# Changing a nanobody against a YafQ family toxin

The target is a type II toxin-antitoxin system YafQ family toxin from Gammaproteobacteria.

Target sequence: MRRSCSRTSAYDVPAGRTHRFKKDVALARRRGKDLSKLRHILERLIAEEPLSDRHRDHPLIGDDVGRSECRVEPDWLLLYKLEGEDIIFERTGPHADLFR

Starting nanobody, numbered sequentially like the target: QVQLQESGGGVVGPGGSLRLACAFSGRTALIRAMAWFRQTPGEERDFVAAITARLGKTSYGDFVEGRFTITRDNAKNTVNLQMNFLKPEDTADYYCAAIFGFGEGDEYKYWGQGTQVTVSS

This is the structural model for those sequences.
Amino acid sequence: MRRSCSRTSAYDVPAGRTHRFKKDVALARRRGKDLSKLRHILERLIAEEPLSDRHRDHPLIGDDVGRSECRVEPDWLLLYKLEGEDIIFERTGPHADLFR
Amino acid sequence: QVQLQESGGGVVGPGGSLRLACAFSGRTALIRAMAWFRQTPGEERDFVAAITARLGKTSYGDFVEGRFTITRDNAKNTVNLQMNFLKPEDTADYYCAAIFGFGEGDEYKYWGQGTQVTVSS
């Protein structure tokens, strides 16, 4: 059996996803973003595997303890958090959409 | 603002065992992985073992050859290294380390003070 392709949707990964994250993904698709880039990062985060330094995975310190941010592209961010053994994807999109 | 403190080092004969512990405190929700390294004077630190925070995935340096086991105790906020079948070449300072992200540039930024393991022949 050839390897299954995951091009149908980046938000169909085995992890927690907020309602807002699902809407954010749909918007990114309508804006023509390459969702395979997002899926790559989600899969590595789910598996706890390394990311290239260009993605700048780091915690959001200060008012959002326990949350992390990484870059899919320079102005395409992913916000997530860890809750026990679960990972929850919360938001994705340009900086202006996430931090207004 | 994570603090790491090693304990459990000591002197043991060849073939002996020791259990190292690393207590961590502070903003521990930010930790993505914890690790043990070792160092002899004049040499760079060698990777010993690591465990990831969420899934508990483990990895080991090649020289470990199945002799050491890294585990995590979330109730006590500790990471432990069980060291069996110790050899004189395992003599070193052992350091606990932590990272907050999986990027190459941020790997293992937080370190403890070290605990000495001496395997005397």

All structures and changes in binding described here are predicted, not measured.

## CDR2 and CDR1

Is the variant with lysine in place of Arg54 predicted to bind better? No, much worse. In CDR2, Arg54 hydrogen-bonds to the target backbone at Leu45, Ile46 and Glu85, and rests against Glu48, Glu85 and Ile87. The variant has no reliable pose. Lysine keeps the charge, but probably cannot bridge those backbone groups as arginine's branched tip does.

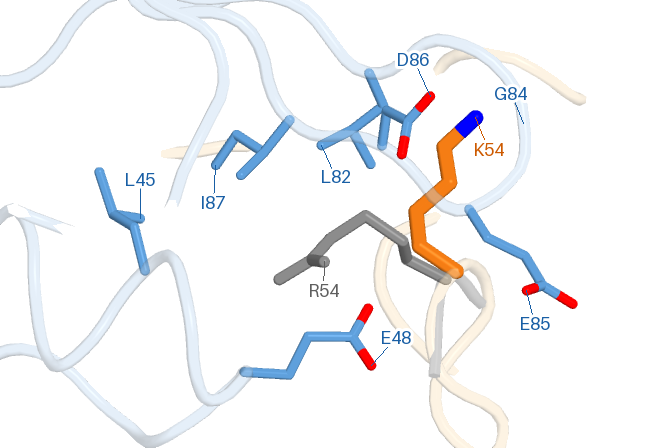
Lysine in place of Arg54, overlaid on the parent's pose, with the old side chain gray, the new one orange and target residues including Leu45, Glu48 and Glu85 blue. The close-ups each come from a single predicted structure, whose polar contacts are dashed; the text follows the consensus of the predictions, so the two can differ.

Is valine in place of Arg27 likely to harm binding? No, it is likely beneficial, and the variant becomes the parent sequence. This CDR1 arginine only grazes target Ile61 and Gly62, and valine makes no lasting contact, so the contacts do not explain the gain.

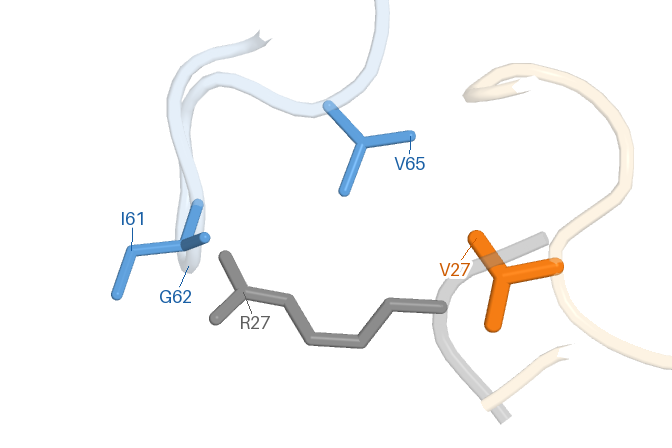
Valine in place of Arg27, with target Ile61, Gly62 and Val65.

## Across the binding loops

Would tyrosine in place of both Leu30 and Leu55, threonine in place of Arg54 and aspartate in place of Gly101 be a step backward? Yes, predicted binding worsens sharply, and no dependable pose emerges. In the parent sequence, Leu30 lies against target Pro59, Leu55 against Val13, Ala47 and Glu48, and Gly101 brushes Asp57. Threonine seems too short to replace arginine's bonds, though any of these changes could contribute.

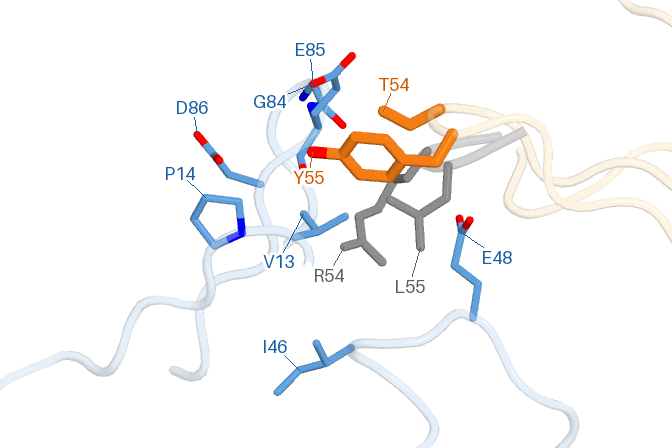
Threonine in place of Arg54 and tyrosine in place of Leu55, overlaid on the parent's pose near target Val13, Ile46 and Glu48.

Does phenylalanine in place of Arg54 make a stronger or weaker predicted binder? Far weaker, with no convincing placement. A ring offers surface for packing but no hydrogen-bond donors for the target backbone. Together with the lysine result, this suggests that neither bulk nor charge alone is enough.

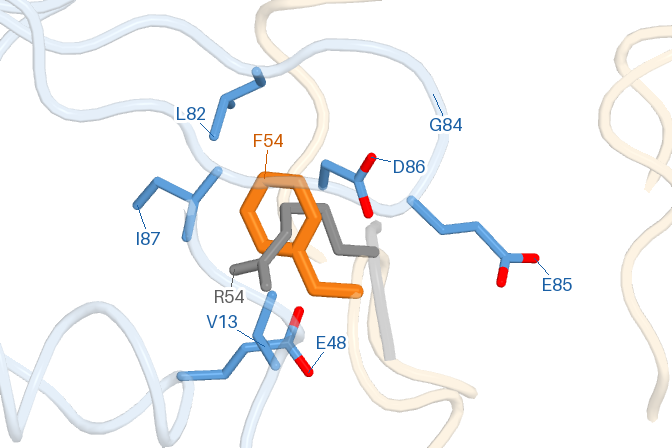
Phenylalanine in place of Arg54, with target Glu48, Glu85 and Ile87.

Are valine in place of Thr52 and tyrosine in place of Phe102 bad news for predicted binding? Yes, very bad news, and the pose is unresolved. Thr52 hydrogen-bonds to target Glu48, while Phe102, in CDR3, sits against Glu48 and Pro50. Valine has threonine's shape without its hydroxyl, a plausible cause that this pair cannot isolate.

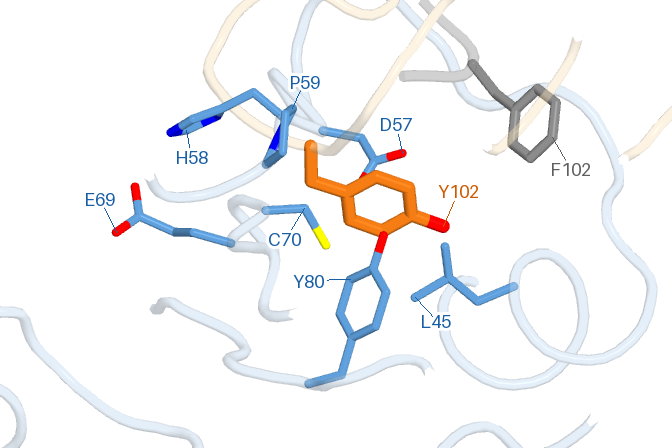
Tyrosine in place of Phe102, overlaid on the parent's pose near target Asp57, His58 and Tyr80.

Is the variant with isoleucine in place of Leu55 and tyrosine in place of Phe102 predicted to bind better? Yes, and both changes carry forward. Ile55 keeps leucine's contacts. Tyr102 gives up target Pro50 but lies against Leu45, Glu48, Leu51 and Asp57, retaining its backbone hydrogen bonds to Leu51 and Asp57. Since tyrosine can be accommodated, suspicion for the previous loss shifts toward the binder's Val52.

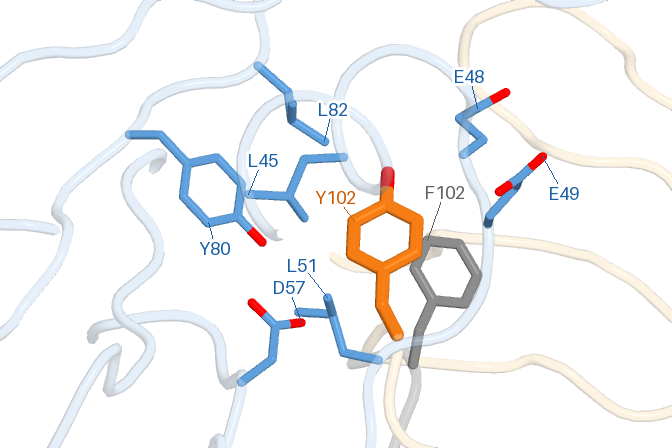
Tyrosine in place of Phe102, with target Leu45, Glu48, Leu51 and Asp57.

Are leucine in place of both Ile55 and Glu104, serine in place of Thr58 and aspartate in place of Phe100 likely to harm binding? Yes, severely. Position 55 loses target Val13 and position 104 loses Pro50, while Arg54 stops packing against target Glu48 and Tyr102 against Leu51. Asp100 does lean on target Pro59, which phenylalanine only skims, and position 58 stays out of contact. The interface seems to loosen, with no single change clearly responsible.

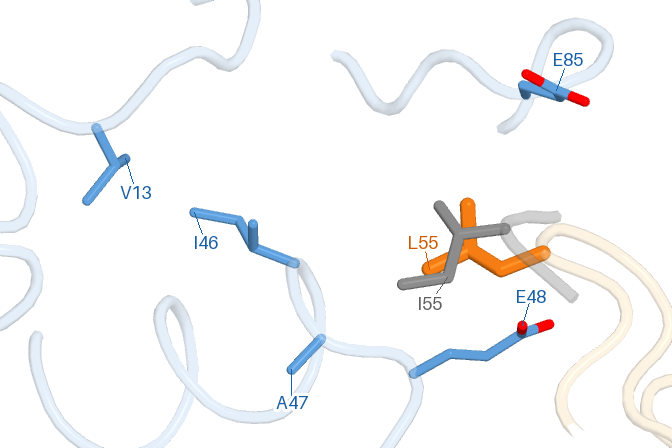
Leucine in place of Ile55, with target Val13, Ala47 and Glu48.

## Around target Glu48 and Asp57

Would histidine in place of Thr52 be a step backward? Yes, a long one in the prediction, leaving no trustworthy pose. Histidine can hydrogen-bond, but its ring may not fit where threonine meets target Glu48. Both replacements tried here are consistent with a need for a small hydroxyl side chain.

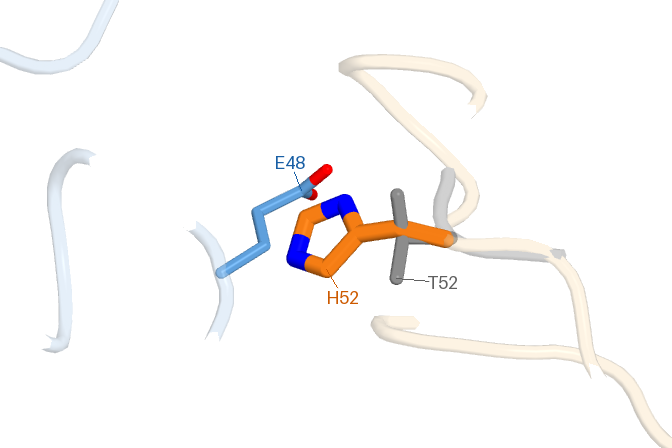
Histidine in place of Thr52, overlaid on the parent's pose beside target Glu48.

Does phenylalanine in place of Tyr102 make a stronger or weaker predicted binder? Much weaker. The backbone bonds survive, and the ring trades packing on target Asp57 for Pro50. This isolates the hydroxyl as valuable alongside the binder's Ile55, although it has no identified hydrogen bond and the small contact shift hardly explains so large a drop.

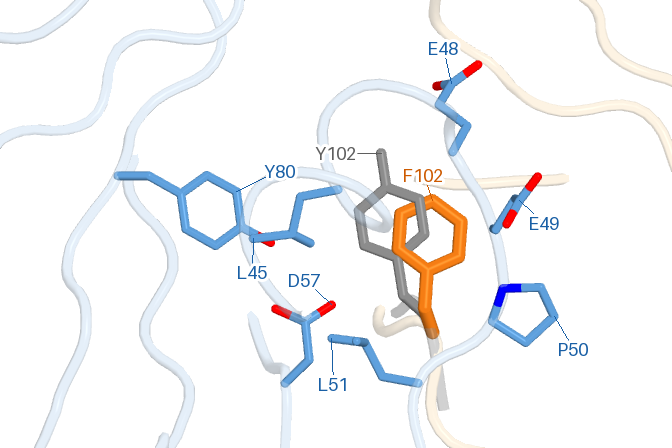
Phenylalanine in place of Tyr102, with target Pro50, Leu51 and Asp57.

Are methionine in place of Leu30, valine in place of Gly56, glutamate in place of Lys57 and histidine in place of Tyr102 bad news? Yes, predicted binding falls steeply, with no settled pose. Lys57 forms a salt bridge with target Glu49 and bonds to the Ala47 backbone, so reversing its charge could bring repulsion. Valine might also crowd target Glu48, which Gly56 just reaches. The effects cannot be separated.

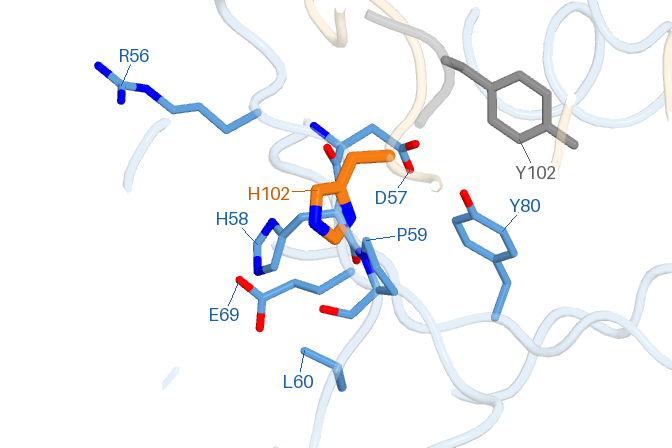
Histidine in place of Tyr102, overlaid on the parent's pose near target Asp57, His58 and Tyr80.

## CDR2 and CDR3 together

Is the variant with lysine in place of Ile55 and aspartate in place of Glu104 predicted to bind better? No, far worse, and it cannot be placed reliably. Lysine puts a charge where isoleucine meets the nonpolar target residues Val13 and Ala47, and aspartate shortens a side chain that rests on Pro50. Either could matter.

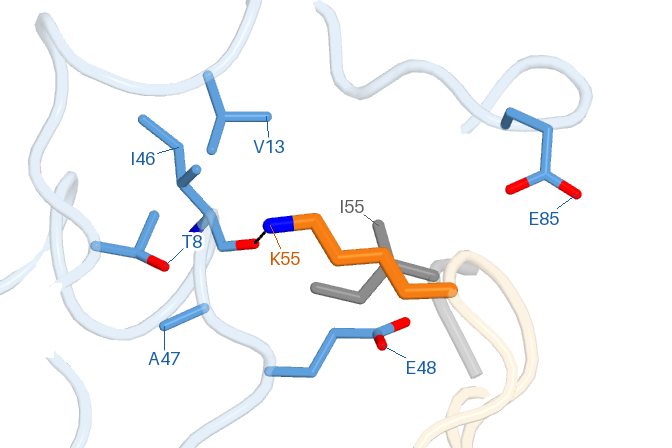
Lysine in place of Ile55, with target Val13, Ala47 and Glu48.

Are arginine in place of Ile55 and valine in place of Tyr108 likely to harm binding? Yes, greatly, and the pose is uncertain. Valine cannot reproduce Tyr108's hydrogen bond to the target backbone at Asp57. Position 55 may also dislike a long, charged side chain, but again a second change clouds the reading.

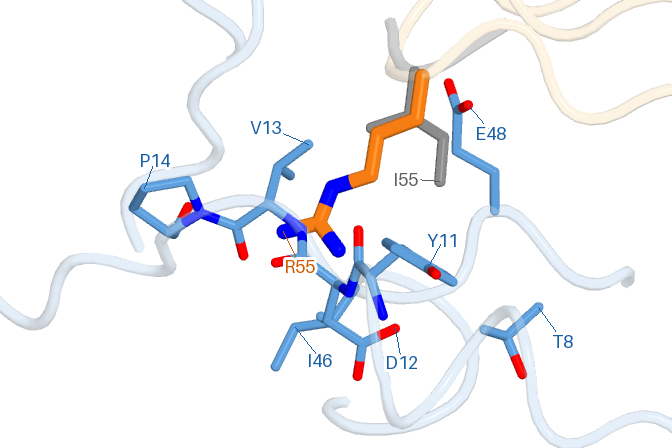
Arginine in place of Ile55, overlaid on the parent's pose near target Val13, Pro14 and Glu48.

Would lysine in place of Arg54, leucine in place of both Ile55 and Phe100, and alanine in place of Gly56 be a step backward? Yes, modelled binding worsens greatly, with no credible pose. Gly56 and Phe100 make only glancing contacts in the parent sequence. Lys54, already damaging alone, is the likeliest cause.

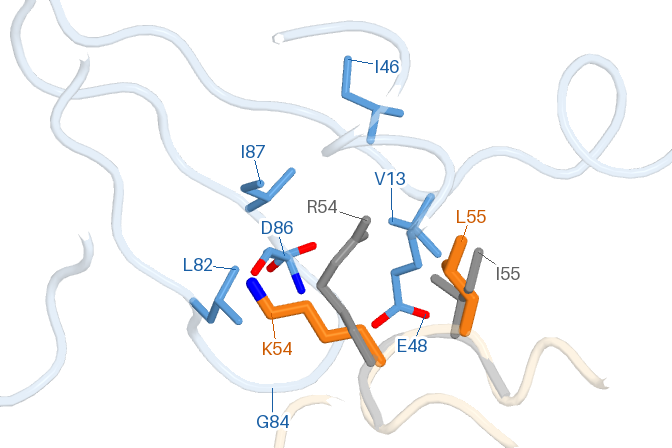
Lysine in place of Arg54 and leucine in place of Ile55, overlaid on the parent's pose near target Val13, Glu48 and Ile87.

Do leucine in place of Ile55, threonine in place of Gly101, methionine in place of Tyr102 and asparagine in place of Glu104 make a stronger or weaker predicted binder? Stronger, and this becomes the parent sequence. Where glycine hardly reaches target Asp57, Thr101 hydrogen-bonds to both its side chain and its backbone. Met102 keeps tyrosine's backbone bonds and settles against target Leu45, Glu48, Glu49 and Leu51. Asn104 loses target Pro50 but keeps the backbone bond to Asp53, and Leu55 matches isoleucine's contacts.

The pose also shifts. Leu30 moves from target Pro59 to Gly66, Ala53 gains a backbone bond to target Glu48, Tyr108 meets target His58, and Gly105 releases target Asp53. Threonine's bonds are an appealing explanation, but the credit belongs to the whole set.

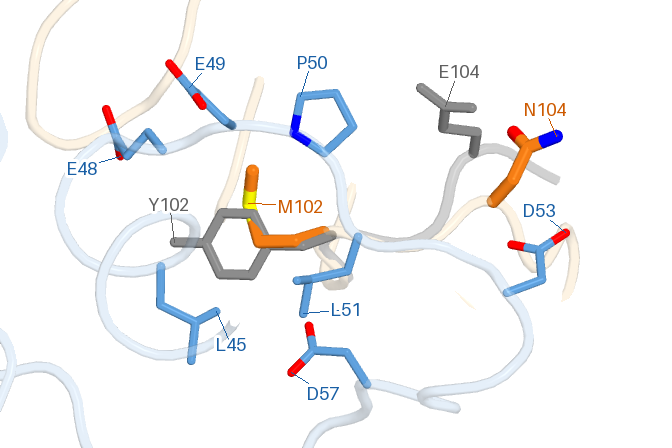
Methionine in place of Tyr102 and asparagine in place of Glu104, with target Leu45, Leu51, Asp53 and Asp57.

## CDR1 and the neighboring loops

Are valine in place of Leu30, methionine in place of Arg32, lysine in place of Thr58 and phenylalanine in place of Met102 bad news? Yes, very bad for predicted binding, with no clear pose. Arg32 now forms a salt bridge with target Asp57, hydrogen-bonds to Tyr80 and lies against Tyr80 and Leu82. Methionine cannot replace those polar links, though the other changes, especially the rigid ring at 102, may share the blame.

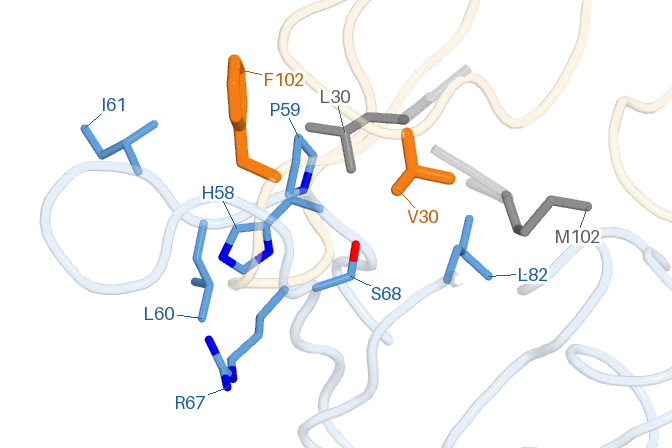
Phenylalanine in place of Met102 and valine in place of Leu30, overlaid on the parent's pose near target Pro59, Ser68 and Leu82.

Is the variant with tyrosine in place of Leu55 and histidine in place of Gly103 predicted to bind better? No, much worse, and its placement is unreliable. Both changes add bulk: one beside target Val13 and Ala47, the other where glycine skirts Leu51, Asp53 and Asp57. Crowding at either site is plausible.

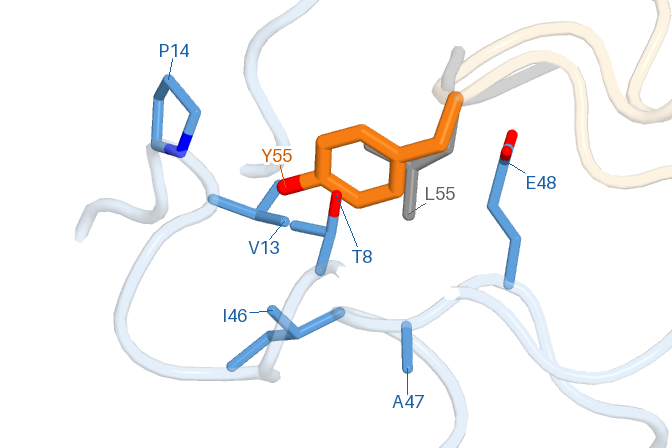
Tyrosine in place of Leu55, overlaid on the parent's pose near target Val13, Ala47 and Glu48.

Is tyrosine in place of Arg32 likely to harm binding? Yes, badly, and no firm pose remains. Tyrosine can pack and hydrogen-bond, but cannot form the salt bridge to target Asp57. Like methionine, it lacks the positive charge this position appears to need.

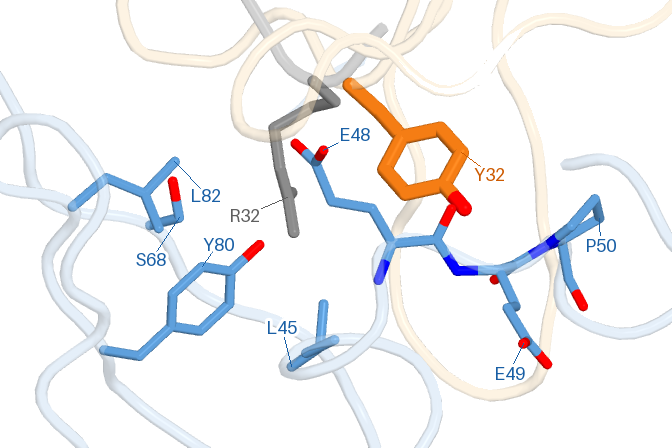
Tyrosine in place of Arg32, with target Ser68, Tyr80 and Leu82.

## What the target wants

The best design differs from the start by Val27, Thr101, Met102 and Asn104. It is predicted to bind far better, with moderate confidence in the modelled interface.

Final sequence: QVQLQESGGGVVGPGGSLRLACAFSGVTALIRAMAWFRQTPGEERDFVAAITARLGKTSYGDFVEGRFTITRDNAKNTVNLQMNFLKPEDTADYYCAAIFTMGNGDEYKYWGQGTQVTVSS

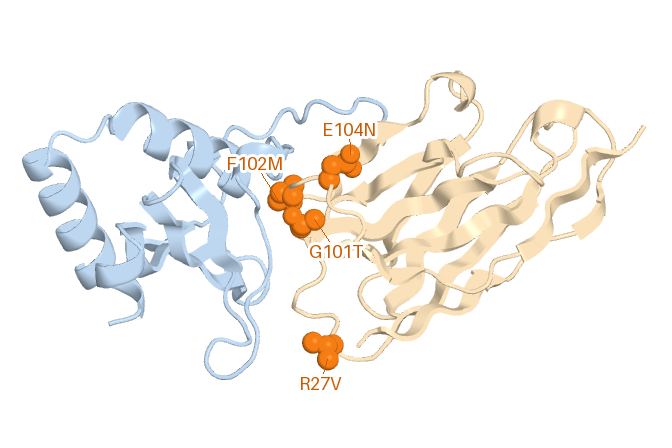
The final complex, with the target pale blue, the binder pale orange and side chains that differ from the start as orange spheres.

The predictions favor a CDR2 built around target Glu48: a small hydroxyl at 52, arginine at 54 to reach the target backbone, and leucine or isoleucine at 55 against Val13 and Ala47. The binder's Lys57 complements target Glu49. Target Asp57 is the other hub, met by the binder's Arg32 and Thr101. Position 102 anchors CDR3 through backbone bonds and packing on target Leu45, Glu48 and Leu51, using methionine in the best design or tyrosine in an earlier one. Valine is preferred to arginine at 27, for reasons the contacts leave open.

The clearest things to avoid are replacing Arg54, Arg32 or Thr52, and phenylalanine at 102 alongside Ile55. The predictions also discourage charged or aromatic residues at 55, an acid at 57 and larger residues at Gly56 or Gly103, though that evidence comes only from combined changes.